Ranked nanobody variants against a Lactococcus HTH rpiR-type protein

The target was an HTH rpiR-type domain-containing protein from Lactococcus, of which this sequence may be a single domain: MNHLTSVEIYIWNYLEENKTKVIQMTVAQIAESAHVSPSSIIRTLKKKNFSGFSEYKNTAKIKMNTNKWIHGLSESANQVVSETIEELLRTVRLLESENLS

The binder was a 119-residue nanobody (VHH), starting from this sequence: QWQLVESGGGLVQAGGSLRLSCTASGFSFSSPPMGWYRQTAGNEREWVAFIVTDGNTYYADSVKGRFTISRDNAKNTVYLQMNSLKPEDTAVYYCAAGRRLDPDDIDYWGQGTPVTVSS

Co-folded model of the target and the binder:
Amino acid sequence: MNHLTSVEIYIWNYLEENKTKVIQMTVAQIAESAHVSPSSIIRTLKKKNFSGFSEYKNTAKIKMNTNKWIHGLSESANQVVSETIEELLRTVRLLESENLS
Amino acid sequence: QWQLVESGGGLVQAGGSLRLSCTASGFSFSSPPMGWYRQTAGNEREWVAFIVTDGNTYYADSVKGRFTISRDNAKNTVYLQMNSLKPEDTAVYYCAAGRRLDPDDIDYWGQGTPVTVSS
């Protein structure tokens, strides 16, 4: 387990907070945008057990695609539940309108 | 030569607030990236907050939500508003500036302003 220095903690936070943006960037572009050296970015990634930025990028893309698949399944189940709830609410509204003056 | 002068440190009770200022002079670029580090005896300087050229701000997890970094370009001054202070925030706070914010590449440090948070 490697300890991150203070700037390496900042770099890791920057990468994670800007993940969707940084997977479209080069290390040089990230270094300019984060105001750090390219070598500090690479050193941070190696301490996080990546071989380099390409591996970080590919891992991030895989995790983002996996999360979309998981959310898709949950969204389908939620759609069924939501449709059922809507039908129940529609029935309740009909009963309420018959009781309102 | 760049000079960075911090002010605003002092003694405050836990839960209190302080505002640190760092006024910069002698540089020729507008809106350089700037930030704050802090240090306790026997430890490395710890990153606290950065404000970068585009105005975006970044915070260490330990201070996120309690500290706010801001800049007044007309006065060449960066501020650190520290709210809900805790005893663990006790440190000497250093202003830092440069084209890069890597500690080894920072050419410009302030002399430091001590902050003591008592319980």

Numbering ran sequentially along each chain and followed no antibody scheme. The site on the target had two parts: a helical face bearing Ser6, Val7, Ile9, Tyr10 and Asn13, and a loop of His35, Val36 and Ser37, flanked by helical Ala34, Pro38 and Ser40. All structures and shifts in binding were computed, not measured.

At the start, the binder met the target's helical face through framework Arg45 and Trp47, CDR2 Phe50 and Tyr58, and CDR3 Pro103, while framework Lys64 paired with target Glu17. CDR1 Pro33, CDR2 Val52 and CDR3 Arg100, Leu101 and Asp102 gathered around the target loop. Each mutant was built on, and compared with, the best design so far, called the template.

The P33H+D102Y mutant's engagement with the target was predicted to fade. In the template, Pro33 had rested on target His35, while Asp102 lay against target Val36 and hydrogen bonded to Ser37 and Ser40. The mutant could not be placed reliably. A bulky tyrosine probably could not stand in for a small carboxylate between two serines, though either change could have been responsible. Neither was kept.

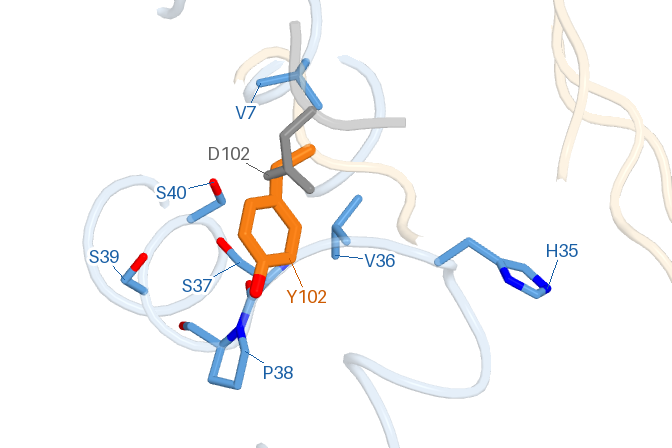
D102Y overlaid on the template's pose near target Val36, Ser37 and Ser40, with the old side chain gray, the new one orange and target residues blue. In every panel, a dashed line is a polar contact in that particular model; the description keeps to bonds found in a majority of the models.

Predicted affinity after T53K+R100Q was about the same. CDR2 position 53 only grazed target His35, as either threonine or lysine. Arg100 had stretched along target His35, Val36 and Ser37, whereas the shorter glutamine reached just His35. That narrower coverage seemed tolerable in this pairing, and the template stood.

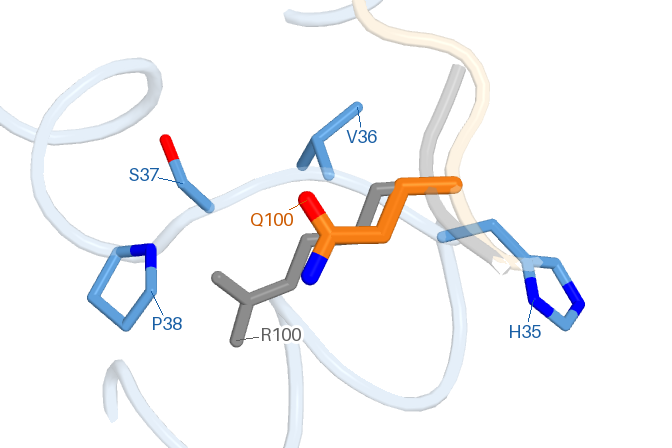
R100Q beside target His35, Val36, Ser37 and Pro38.

The computed verdict on P33F was essentially unchanged binding. Phenylalanine gave up the proline's contact with target His35 and found no steady partner, and binder Leu101 also stopped packing against that histidine. The CDR1 contact therefore appeared dispensable. The change was not carried forward.

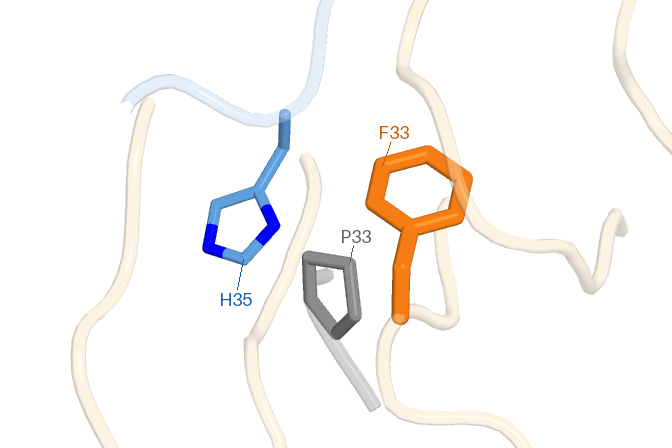
P33F near target His35.

In the Y58L+L101Q mutant, the modelled interaction was greatly weakened. Tyr58 had leaned on target Tyr10 and Tyr14, and Leu101 had held target His35 through both packing and a hydrogen bond between backbones. No dependable arrangement emerged for the mutant. Removing an aromatic ring and making a hydrophobic contact polar may have loosened both parts of the site at once. The pair was dropped.

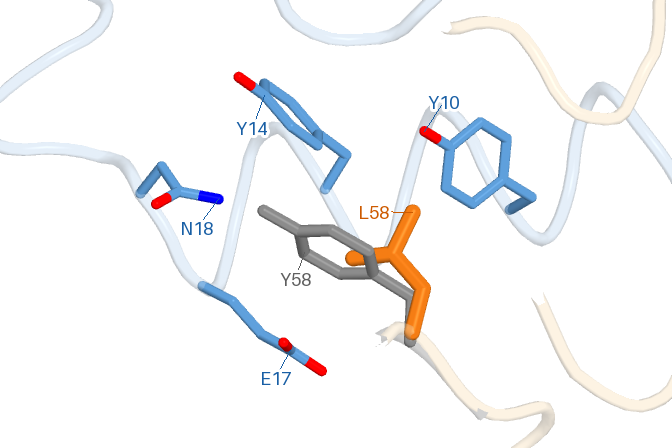
Y58L superimposed on the template's pose, with target Tyr10, Tyr14, Glu17 and Asn18.

According to the structural model, Y59Q left binding about where it was. Tyr59 in CDR2 had hardly reached target Asn13. With glutamine there, a backbone hydrogen bond linked the two positions, and binder Tyr58 picked up contact with target Glu17. These additions brought no evident benefit, so the template remained.

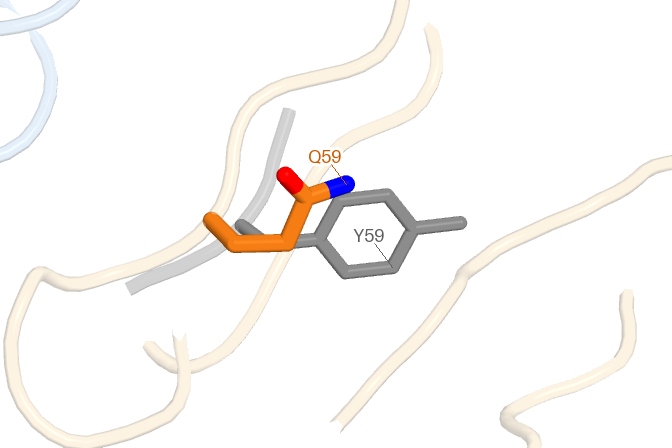
Y59Q, with no target residue near enough to be drawn.

Binding was evaluated for P103L, which neither helped nor hurt in the prediction. The proline had sat against target Val7, while leucine only brushed it. This small hydrophobic contact apparently mattered little, and Pro103 stayed.

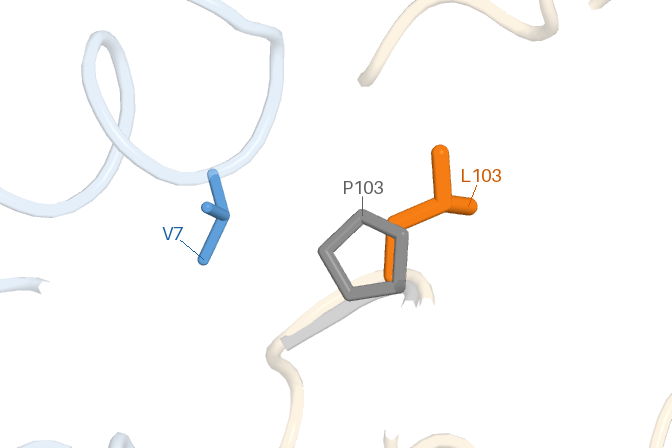
P103L next to target Val7.

The Y58F mutant's engagement with the target was predicted to intensify. Without its hydroxyl, the ring kept target Tyr10 and exchanged Tyr14 for His35, so that it spanned both parts of the site. The surrounding interface shifted too. Binder Glu46 and Trp47 gained packing on target Ser6 and Val7 respectively, and binder Asp61 hydrogen bonded to target Asn13. Binder Pro33, Trp47 and Phe50 lost their respective packing on target His35, Ser6 and Tyr10. The less polar ring plausibly let the nanobody settle into a more favorable position. This mutant became the template.

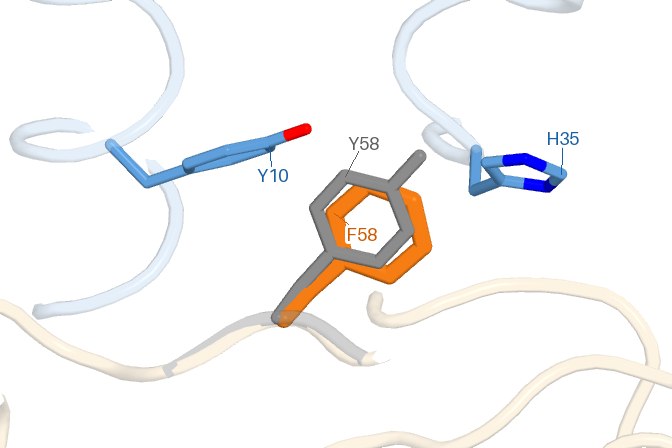
Y58F with target Tyr10 and His35, the earlier binder laid onto the new pose.

Expected affinity after R100K+D102G was sharply reduced. Arg100 had covered the target loop and Asp102 had bonded to target Ser37 and Ser40, but the mutant had no convincing placement. Lysine retained the charge without arginine's flat guanidinium group, while glycine removed the carboxylate and probably made CDR3 more flexible. Their effects could not be separated, and both were discarded.

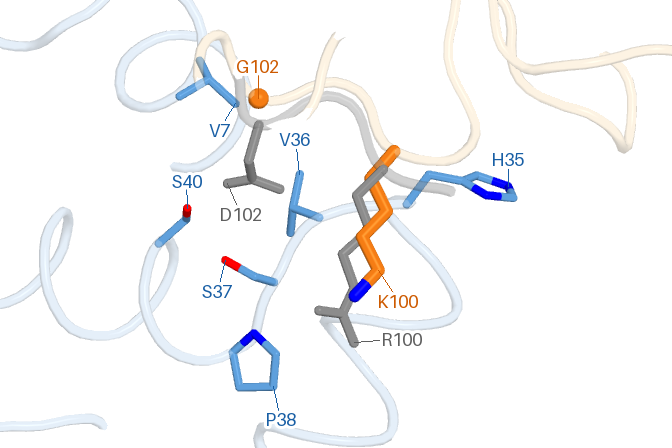
R100K+D102G with target Val7, His35 through Pro38, and Ser40.

The modelled verdict on L101M+D102H was improved binding. Leu101 had by now been touching target Tyr10, His35 and Val36. Methionine kept the backbone bond to His35 and lay against Val7, Tyr10 and Val36, suggesting that its flexible chain suited the hydrophobic patch between helix and loop. His102 traded the aspartate's serine bonds for contact with target Val7. Binder Trp47 also regained its packing on target Ser6, and binder Asp61 met target Ile9. Neither change was isolated, and both entered the template.

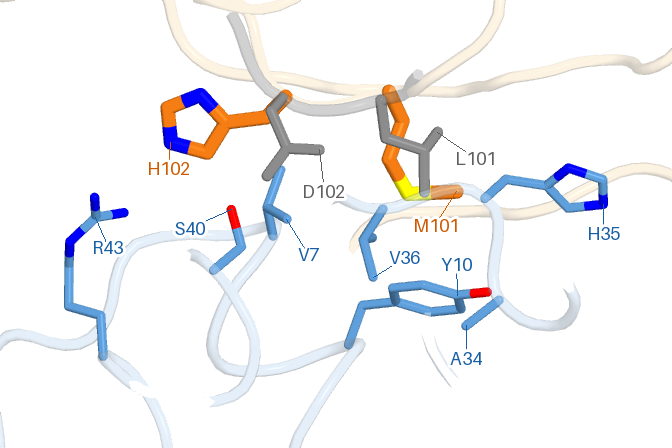
L101M+D102H among target Val7, Tyr10, His35, Val36 and Ser40.

In the H102Y mutant, the predicted interaction was severely weakened. Histidine had fitted against target Val7, whereas tyrosine left the complex without a trustworthy structure. As a lone change, this pointed directly at position 102, where the longer phenolic ring was probably too large. His102 was retained.

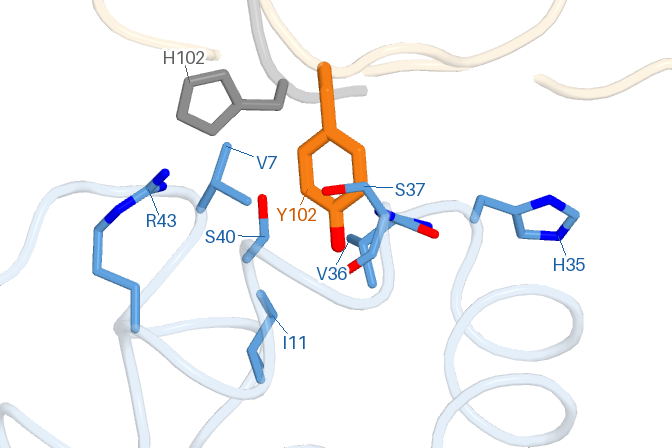
H102Y placed on the template's pose, near target Val7, Ser37, Ser40 and Arg43.

According to the structural model, M101V+D105Y greatly decreased binding. Met101 had reached target Val7, Tyr10 and Val36, while CDR3 Asp105 only skimmed target Ser37. The mutant's contacts could not be assigned with confidence. Short, branched valine may have failed to fill the hydrophobic patch, or the added tyrosine may have crowded the loop. The template was left alone.

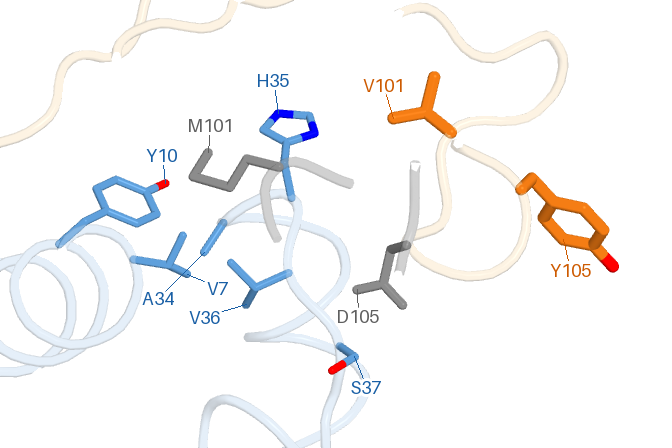
M101V+D105Y overlaid on the template's pose, with target Val7, Tyr10 and Ala34 through Ser37.

Binding was evaluated for R100T+H102D, which was predicted to help. Threonine kept target His35 and Val36 but fell short of Ser37. The restored Asp102 gave up histidine's contact with target Val7, lay against Ser37, hydrogen bonded to Ser37 and Ser40, and formed a salt bridge with target Arg43. Binder Met101 added packing on target His35. A carboxylate facing two hydroxyls and a positive charge offered a reasonable explanation, although threonine's share was unknown. Both changes were carried forward.

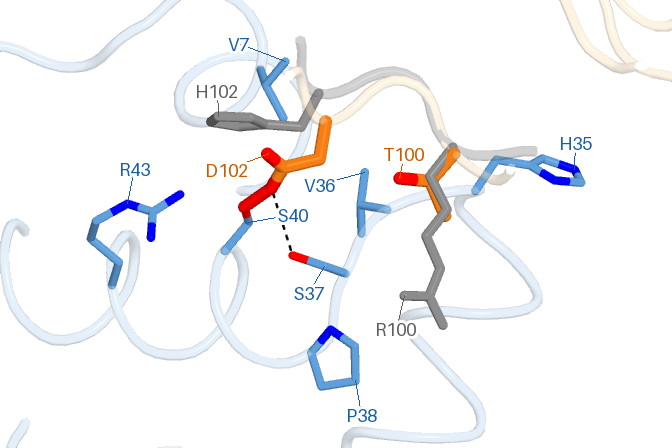
R100T+H102D facing target His35, Val36, Ser37, Ser40 and Arg43.

The V52G+F58Y mutant's engagement with the target was expected to fade. Glycine lost the valine's contact with target His35, although binder Phe50 now met that residue. Tyr58 kept the ring's packing on target Tyr10 and His35 and added a hydrogen bond to His35, while binder Asp61 lost target Ile9. The result agreed with the earlier preference for Phe58, but the missing valine could also have explained it. Despite the extra hydrogen bond, the pair was set aside.

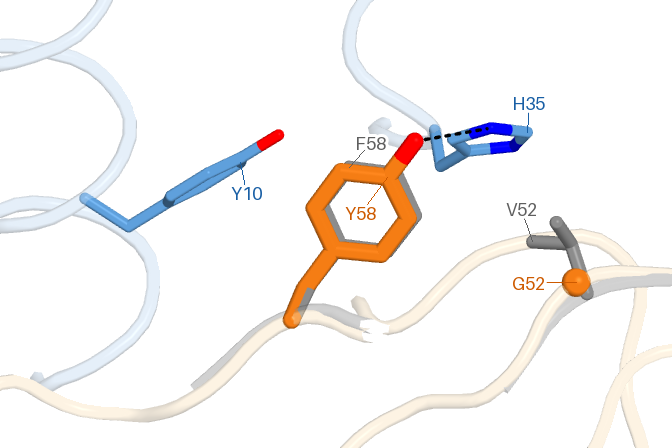
V52G+F58Y beside target Tyr10 and His35.

Computed affinity after P32F+T100R was improved. CDR1 position 32 had no lasting contact with the target as either proline or phenylalanine, so the contacts did not explain any part it played. Arginine extended threonine's coverage of target His35 and Val36 to Ser37, and binder Asp102 gained packing on target Val36 and a hydrogen bond to the Ser37 backbone. The long side chain may have helped seat CDR3 along the loop. The two changes joined the template together.

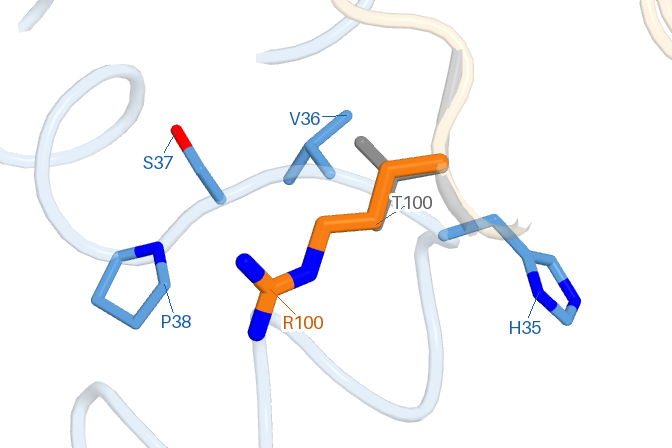
T100R alongside target His35, Val36, Ser37 and Pro38.

The predicted verdict on F50S+R100F was greatly reduced binding. Phe50 had made only glancing contact with target His35, while Arg100 had run along the whole target loop. The mutant yielded no credible bound structure. A rigid ring may have followed the loop poorly, and serine may have removed support for neighboring binder side chains. Neither change was adopted.

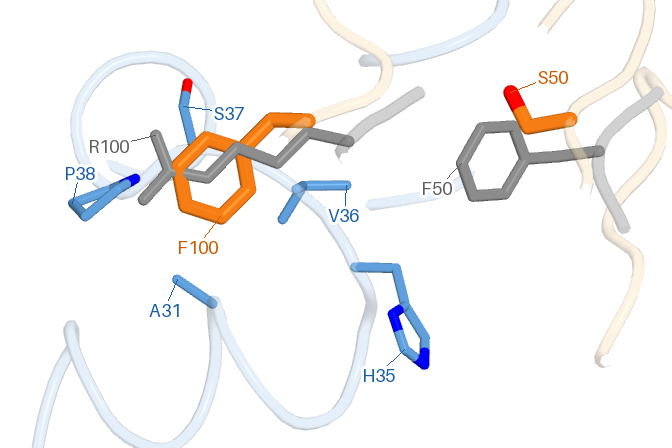
F50S+R100F with target Ala31 and His35 through Pro38.

In the S28T+R99K mutant, the modelled interaction was preserved. CDR1 position 28 had no steady partner before or after, and CDR3 Lys99 gained only a faint touch on target His35, which the arginine had lacked. Such conservative changes at the margins presumably had little to act on. The template carried on without them.

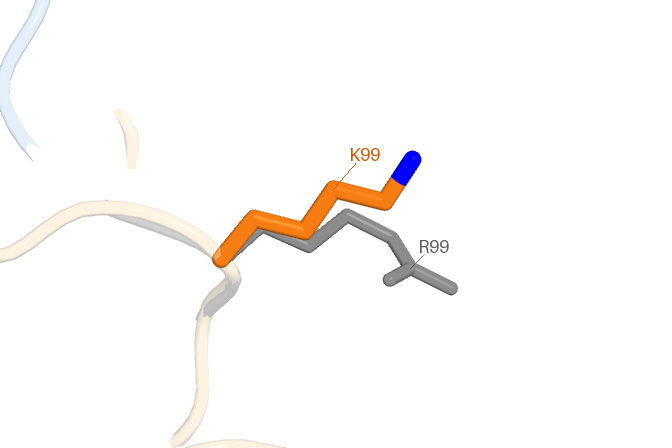
R99K, with no target residue within drawing distance.

According to the structural model, V52E+D102Y decreased binding substantially. Val52 had rested on target His35, and Asp102 had supplied the bonds to target Ser37 and Ser40. No reliable docking remained. Tyrosine at 102 again accompanied a loss, consistent with a poor fit, though placing a charge at the valine's nonpolar contact may have added to it. Both changes were rejected.

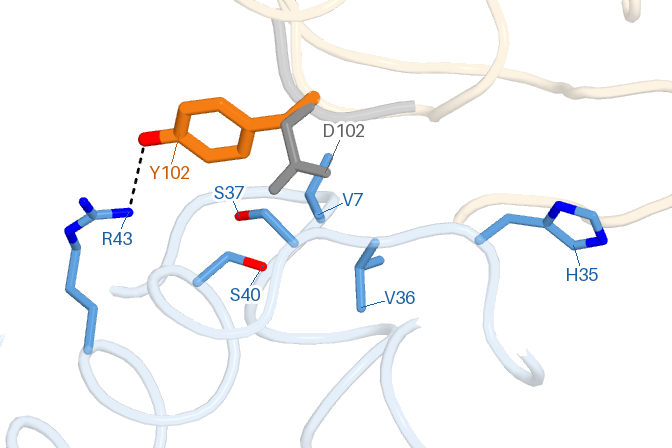
D102Y among target Val7, His35, Val36, Ser37, Ser40 and Arg43.

Binding was evaluated for P33Y+M101L, which hurt it in the prediction. Tyr33 reached target His35, which the proline no longer held. Leu101 retained target Tyr10 and His35, including the backbone bond, but lost methionine's contacts with Val7 and Val36. Poorer filling of that hydrophobic patch seemed the likelier cause, although a cost from the tyrosine was not excluded. The template kept Pro33 and Met101.

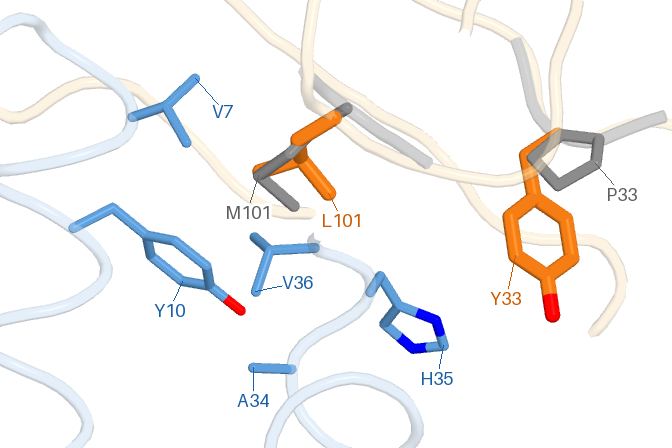
P33Y+M101L near target Val7, Tyr10, Ala34, His35 and Val36.

The R100I+M101Y mutant's engagement with the target was predicted to fall away steeply. Together, Arg100 and Met101 had covered target Val7, Tyr10 and the loop, and their replacements left the binder's position uncertain. Branched isoleucine and bulky tyrosine may have been unable to follow the surface as the two flexible chains had. The pair was not retained.

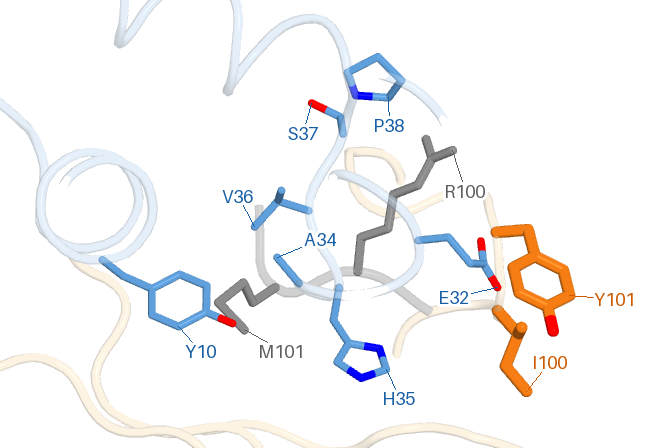
R100I+M101Y superimposed on the template's pose, with target Tyr10, Glu32 and Ala34 through Pro38.

The best design overall was the template that emerged from P32F+T100R. It differed from the start by P32F+Y58F+L101M, was predicted to bind far better, and had a confidently modelled interface. Its sequence was: QWQLVESGGGLVQAGGSLRLSCTASGFSFSSFPMGWYRQTAGNEREWVAFIVTDGNTFYADSVKGRFTISRDNAKNTVYLQMNSLKPEDTAVYYCAAGRRMDPDDIDYWGQGTPVTVSS

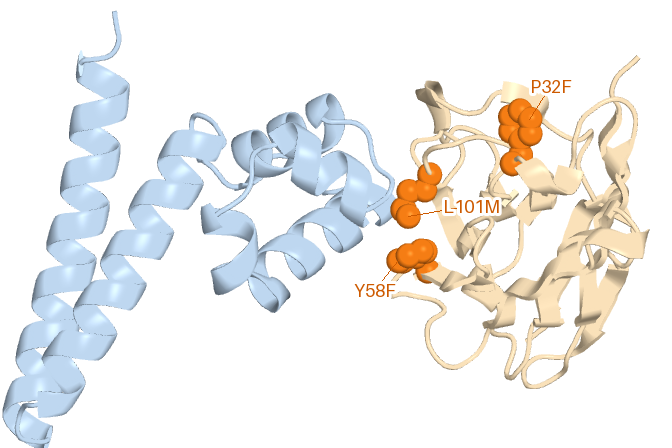
The whole final complex, with the target pale blue, the binder pale orange and the side chains of P32F+Y58F+L101M as orange spheres.

Taken together, the predictions favored a binder that bridged the target's helical face and loop with nonpolar side chains. Phenylalanine at binder position 58, against target Tyr10 and His35, was the only gain traced to a single change. Flexible methionine at 101 covered target Val7, Tyr10, His35 and Val36 while its backbone bonded to His35. Around these, binder Val52 rested on target His35, and framework Glu46, Trp47 and Asp61 held the target helix from Ser6 to Asn13, although those framework positions were never varied.

Along the target loop, the predictions favored a small carboxylate at binder position 102, bonded to target Ser37 and Ser40, though histidine was accommodated alongside Met101. Arginine at 100 gave the broadest coverage, with polar glutamine and threonine also tolerated in their pairings. Changes at binder positions 28, 53, 59, 99 and 103 made little computed difference. The clearest thing to avoid was tyrosine at 102. On the weaker evidence of paired changes, the predictions also disfavored glycine at 102, glutamine, valine or tyrosine at 101, lysine, phenylalanine or isoleucine at 100, leucine at 58, and the loss of hydrophobic side chains at 50 and 52.